The target was a protein from Romboutsia containing a resolvase/invertase-type recombinase catalytic domain, and the sequence used may represent just one domain of it.

Target sequence: MSHPIDNYINYKNENVAIYTKKEFENQNIYEHMVGKVSWMHIELEDFGVNIIEFIDSHEEGSYKEINRLIKSVNQGEIQAVLVWDFNEIPLELRISLVEECSKRNVYIDGFLTSLEIKDNN

The site lay along a helix that offered both nonpolar and acidic side chains, and extended onto the neighboring loops and a short stretch of strand. The binder was a nanobody, numbered here sequentially along its chain rather than by an antibody scheme.

Starting nanobody: QVQLVESGGGSVQAGGSLRLSCVASGDISNFVLLGWFRQAPGKEREGVAALTVSLLETYYADSVKGRFTVSLDNAKNTVYLQMNSLKPEDTALYYCAAISRDSRNRYERMRWQYWGQGTQVTVSA

The predicted pose of the binder on its target:
């Protein structure tokens, strides 16, 4: 059991937020039958978590859901966060989300990217 | 260690039906997804249908929705593709495929890891 997603077993019956940007219509992802949102549900379903969706549109400049997620974390509504890919989130908002999760003791990781990458260069 | 073996292909007239079977060796409970792909000569391989093992949720390509049904028999370690109302454009080599929880490969967890050798379906006008 080495994939970081396996850490979400620790949040059974707790609120786990998932975040991604919506796929473009007709976008082909991962040889595709199953989109990003569905895939995150598949990965988390065996852990018995309560999934709360935060899905932004692919429209340029639309970040309503990431800001709603940050607010929900601040309000103590979320115990863990799974993002599809941290690279989908502009750096400024990514920093805000990670800082709020740290402040509130909320676990956060990415499915495709690791949060372990440091910016100490 | 995992092997997938398809059967049930053949020739049929347009409007007809076929049922493909795929028998999996090993413990199917470790699979996340089981599915069917197809490839016609000179075309790229495309997804046809898939099913989650734990919740039995099904997914279909738009071109086959309402005509094809994927199902699973856990007791027989067998996934089926029921194909109704077949059209000449359904002619292809059909592959069974699987995704398992392979802890050795973080970045390939979503890739279809196991593939059968395929079974031919030919639909004549």

In the starting model, the nanobody's CDR1 and CDR3 loops met at the target's Trp39, while CDR2 lay along the target from Met33 to Glu45. Each candidate carried substitutions in the nanobody and was compared with the incumbent, the best design up to that point. All structures and binding effects were computed, and experiments would be needed to confirm them.

Tyr59Leu + Arg101His decreased predicted affinity. In the starting design, Tyr59 of CDR2 had rested against the target's Met33, Val34 and Ser38, and Arg101 of CDR3 had formed a salt bridge with the target's Asp46. The candidate could not be placed reliably on the target. Leucine lacks tyrosine's broad ring, and histidine is shorter than arginine and usually uncharged, so either substitution could have been responsible.

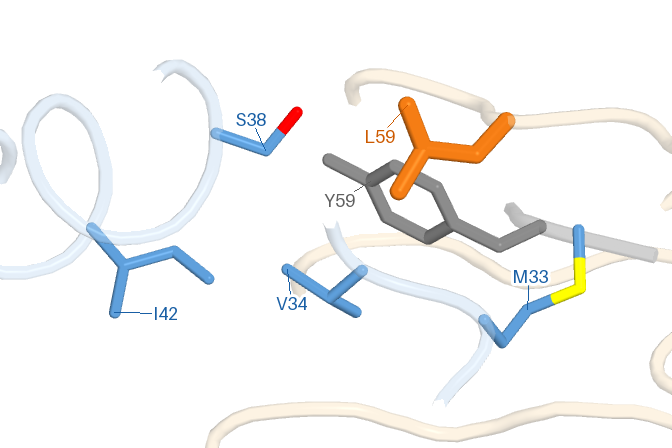
Tyr59Leu is shown near the target's Met33, Val34, Ser38 and Ile42, with the old side chain gray, the new one orange and target residues blue, as in all the close-ups. Here and below, any dashes link polar atoms that lie close in one sampled model; a bond that most other predictions lack is treated as absent in the text.

With Tyr107Asp + Trp112Tyr, both in CDR3, predicted affinity increased. Tyr107 had lain against the target's Leu112, whereas the aspartate found no lasting partner. The binder's Trp112 had only grazed the target's Tyr30, Glu31 and Met33, but the tyrosine settled against Glu31 and His32 of that loop. The binder's Leu33, Phe37 and Arg106 also gained contacts with the target's His32, Glu31 and Leu112, respectively. The smaller ring may have allowed closer seating, although the substitutions were not tested separately. Both entered the new incumbent.

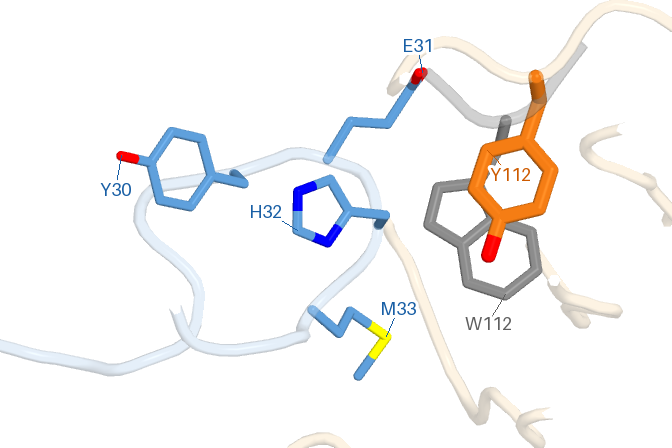
Trp112Tyr is shown beside the target's Tyr30, Glu31, His32 and Met33.

Tyr112His lowered predicted affinity. Where the CDR3 tyrosine had leaned on the target's Glu31 and His32, histidine left the binding arrangement uncertain. Its polar ring may have suited that loop less well, but there were no dependable new contacts to support an explanation. Tyrosine was retained.

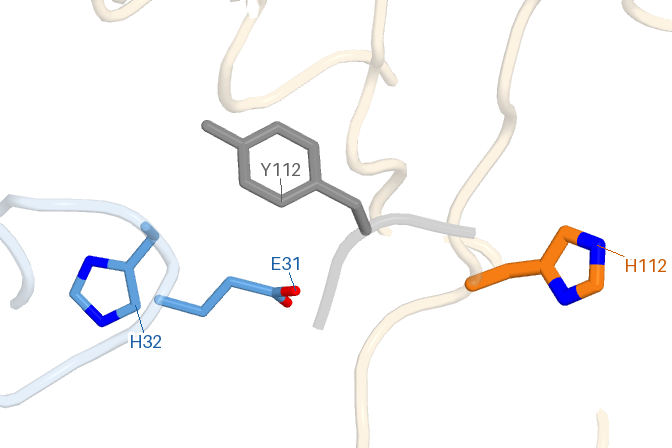
Tyr112His is shown near the target's Glu31 and His32, with the variant laid onto the earlier design's pose.

Predicted affinity was essentially unchanged by Ser54Val in CDR2. The serine's hydrogen bond to the target's Glu45 gave way to simple packing against the same residue, while the binder's Arg106 and Met110 lost touch with the target's Phe111 and Leu112, respectively. The hydrogen bond apparently contributed little, as often happens where water can compete. The incumbent stood.

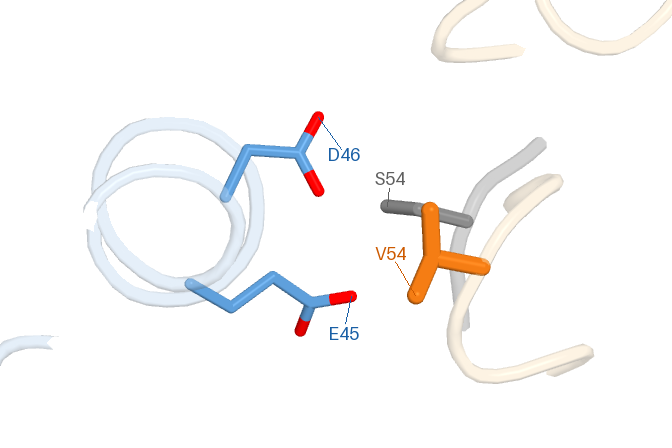
Ser54Val is shown next to the target's Glu45 and Asp46.

Leu33Val, in CDR1, increased predicted affinity. Leucine had touched the target's His32, Val34 and Trp39, and valine kept the contacts with Val34 and Trp39. The binder's Leu55 now reached the target's Ser38, and its Tyr59 lay against the target's Gly35 and hydrogen-bonded to that residue's backbone. Shortening the side chain probably let CDR2 sit closer while preserving the nonpolar contact. Valine was carried forward.

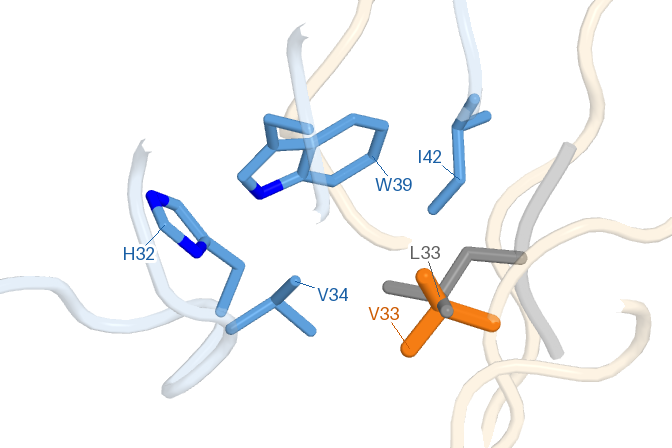
Leu33Val is shown among the target's His32, Val34, Trp39 and Ile42.

Leu55Phe made no appreciable difference to predicted affinity. This CDR2 position exchanged a contact with the target's Ser38 for one with His41, about a turn along the helix, and the binder's Arg101 gained a hydrogen bond to the backbone of the target's Ile42. There seemed to be room for a ring but no net benefit from it, and leucine stayed.

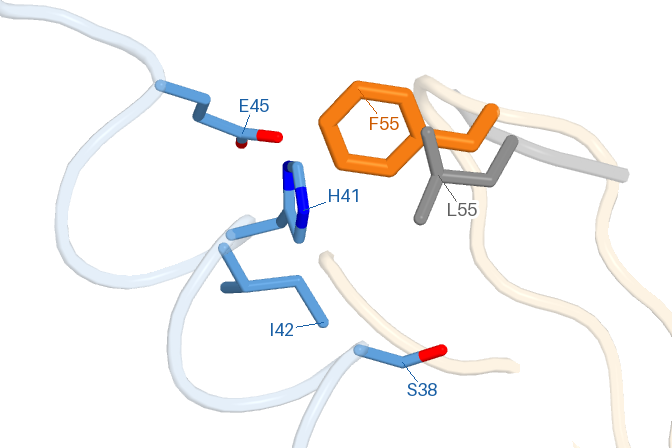
Leu55Phe is shown alongside the target's Ser38, His41, Ile42 and Glu45.

Predicted affinity increased with Ser54Arg. In place of the serine's hydrogen bond to the target's Glu45, the arginine lay along that residue, hydrogen-bonded to its backbone and formed a salt bridge with the target's Asp46. Nearby in CDR2, Leu55 moved from the target's Ser38 to His41, and Thr52 lost contact with the target's Val34. Since serine and valine had performed alike, the gain likely came from a positive charge with enough reach to engage this acidic end of the helix. The candidate became the incumbent.

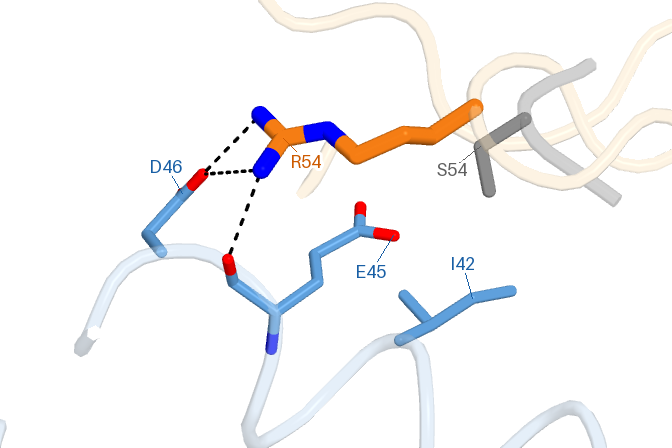
Ser54Arg is shown with the target's Ile42, Glu45 and Asp46.

Leu56Gly left predicted affinity about where it was. Neither residue at this CDR2 position engaged the target consistently, so removing the side chain gave up no interaction. The binder's Arg109 gained packing against the target's Glu43 without evident benefit, and the substitution was not kept.

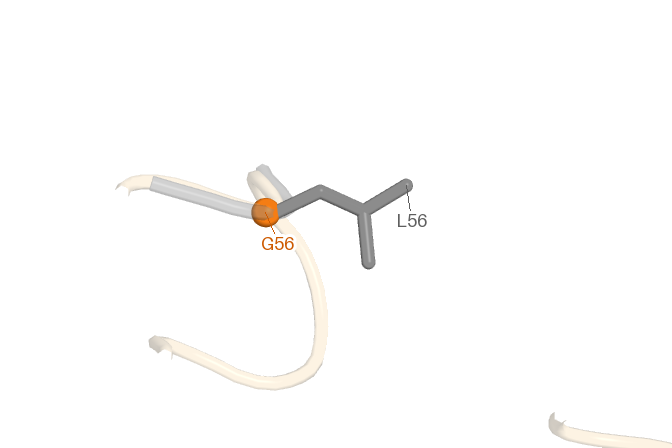
Leu56Gly is shown, with no target residue close enough to be drawn.

Arg54His + Tyr112His caused a large decrease in predicted affinity. In the incumbent, Arg54 of CDR2 engaged the target's Glu45 and Asp46, while Tyr112 of CDR3 rested on the target's His32 and hydrogen-bonded to its backbone. No reliable arrangement emerged for the candidate. Tyr112His had already been unfavorable alone, and losing arginine's reach and charge plausibly added to the penalty, though the share of each was unknown. Neither was adopted.

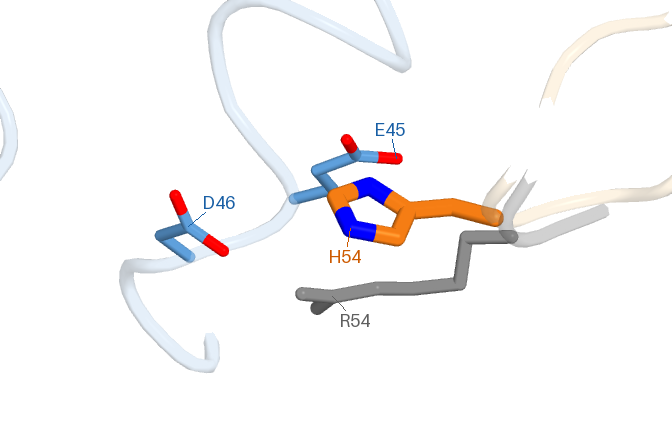
Arg54His is shown near the target's Glu45 and Asp46, with the variant laid onto the earlier design's pose.

Arg111Lys had no clear effect on predicted affinity. The exchange preserved the charge at a CDR3 position where neither side chain held a persistent contact with the target. Arginine remained.

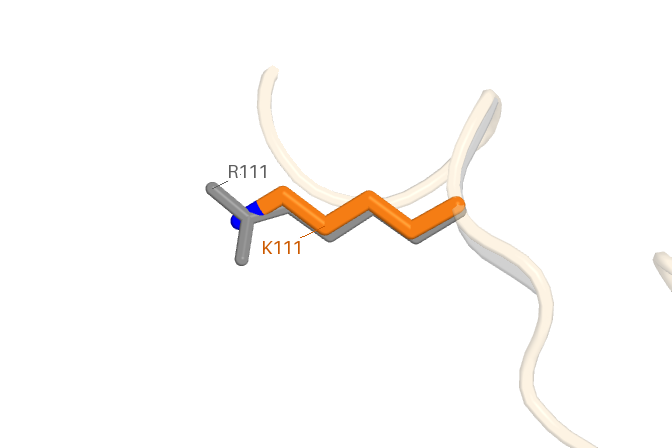
Arg111Lys is shown, with no target residue near enough to appear.

With Ile99Phe, predicted affinity decreased sharply. Both residues at this CDR3 position packed against the target's Trp39, but in the candidate the binder's Leu55 lost the target's His41 and its Arg101 lost a salt bridge to the target's Glu45. The larger, rigid ring probably fitted poorly beside the tryptophan and displaced other parts of the interface. Isoleucine was kept.

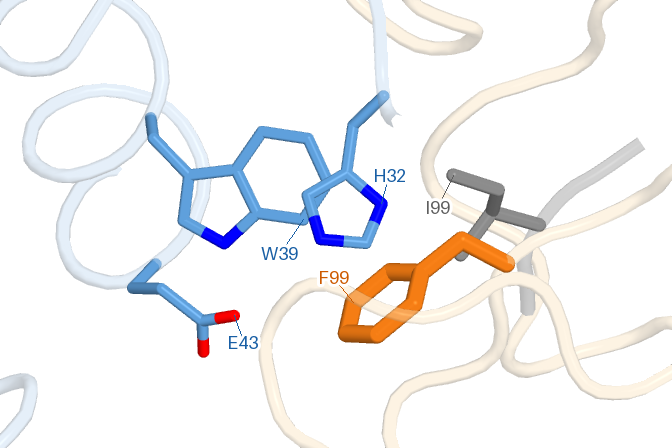
Ile99Phe is shown with the target's His32, Trp39 and Glu43.

Predicted affinity held steady with Arg106Ser. The CDR3 arginine had formed a salt bridge with the target's Asp109, hydrogen-bonded to the backbone of Gly110 and lain across Phe111 and Leu112. Serine maintained none of this, although the binder's Arg54 gained a salt bridge with the target's Glu45. Either that gain compensated or the lost contacts were worth less than they appeared to be. The incumbent was not replaced.

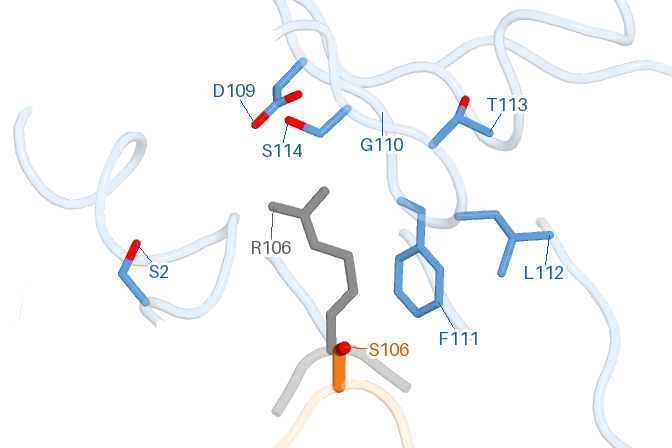
Arg106Ser is shown near the target's Ser2 and the stretch from Asp109 to Ser114.

Tyr112Val neither increased nor decreased predicted affinity appreciably. The CDR3 tyrosine's packing and backbone hydrogen bond with the target's His32 disappeared, and valine only brushed the target's Met33. Contact with that methionine passed from the binder's Tyr59 to its Phe37, Thr52 shifted from the target's Ile42 to Val34, and Arg54 again paired with the target's Glu45. These adjustments may have offset the loss, but they did not explain why valine was tolerated when histidine was not. Tyrosine stayed.

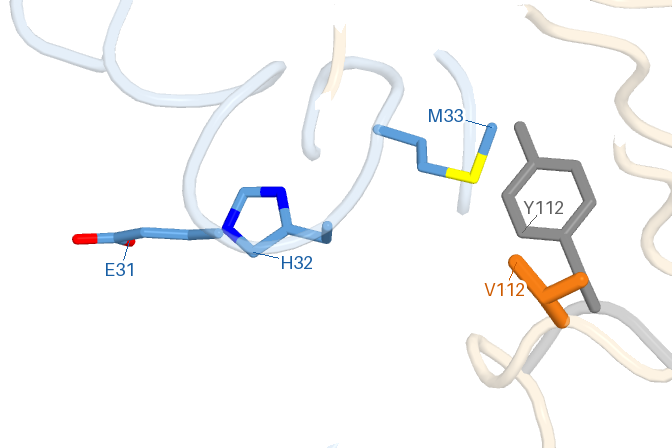
Tyr112Val is shown beside the target's Glu31, His32 and Met33.

For Thr52Val + Arg111Lys, predicted affinity was again comparable to the incumbent's. Valine, similar in shape to threonine but nonpolar, kept this CDR2 position on the target's Ile42 and added Val34, while Lys111 in CDR3 remained unengaged. The binder's Arg54 gained a salt bridge with the target's Glu45, and its Leu55 touched the target's Ser38. Because Arg111Lys had been neutral alone, the valine was probably neutral too. Neither was carried forward.

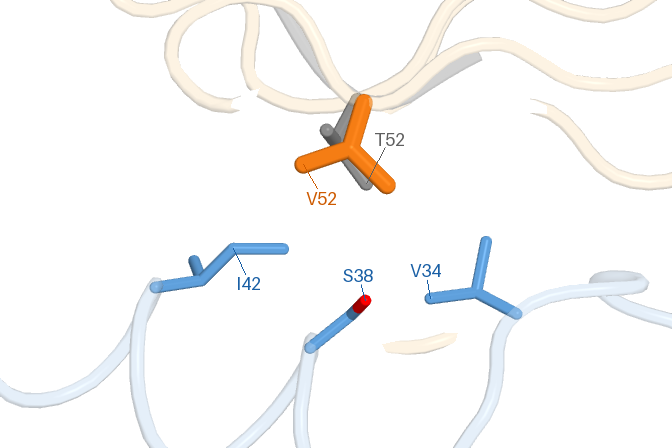
Thr52Val is shown with the target's Val34, Ser38 and Ile42.

Asp102Glu produced no meaningful change in predicted affinity. Lengthening this acidic CDR3 side chain did not bring it into sustained contact with the target, which it had also lacked before. Aspartate was retained.

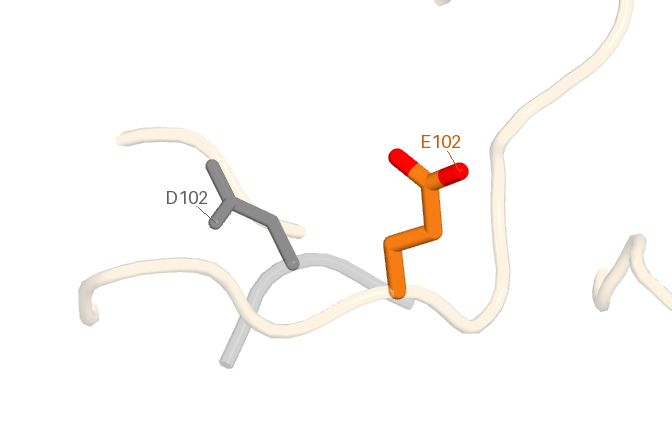
Asp102Glu is shown with the old binder laid onto the new pose and no target residue close enough to be drawn.

The best design overall carried Leu33Val + Ser54Arg + Tyr107Asp + Trp112Tyr. Its predicted affinity was far higher than that of the starting nanobody, although its modelled interface was only moderately certain.

Final nanobody: QVQLVESGGGSVQAGGSLRLSCVASGDISNFVVLGWFRQAPGKEREGVAALTVRLLETYYADSVKGRFTVSLDNAKNTVYLQMNSLKPEDTALYYCAAISRDSRNRDERMRYQYWGQGTQVTVSA

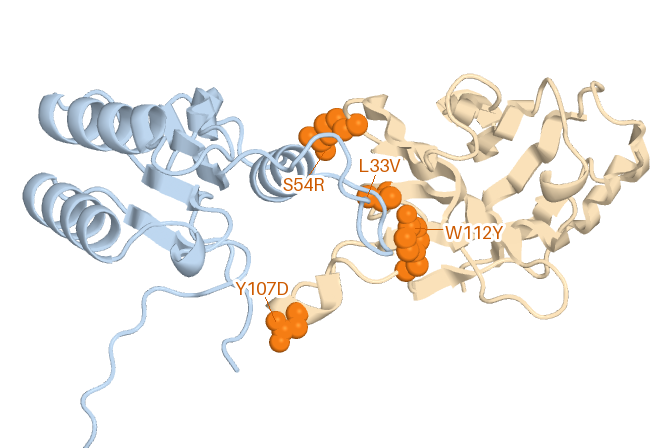
The whole final complex is shown with the target pale blue, the binder pale orange and the side chains that differ from the start as orange spheres.

For this target, the predictions favored compact nonpolar side chains around its Trp39. The binder's Val32, Val33, Ile99 and Met110 surrounded that residue, with valine preferred to leucine at position 33 and isoleucine strongly preferred to phenylalanine at position 99. They also favored long, positive side chains facing the target's Glu43, Glu45 and Asp46. The binder's Arg54, Arg101 and Arg109 filled this role, though only Arg54 was tested on its own. The binder's Tyr59 covered the target's Met33, Val34, Gly35 and Ser38 with both packing and hydrogen bonds, and position 112 accepted tyrosine or valine beside the target's loop around His32.

The substitutions tried at binder positions 52, 55, 56, 102, 106 and 111 made little difference, even where they added or removed contacts. The predictions argued against added bulk beside the target's Trp39, against histidine at binder position 112, and against giving up the binder's Tyr59 and Arg101 together.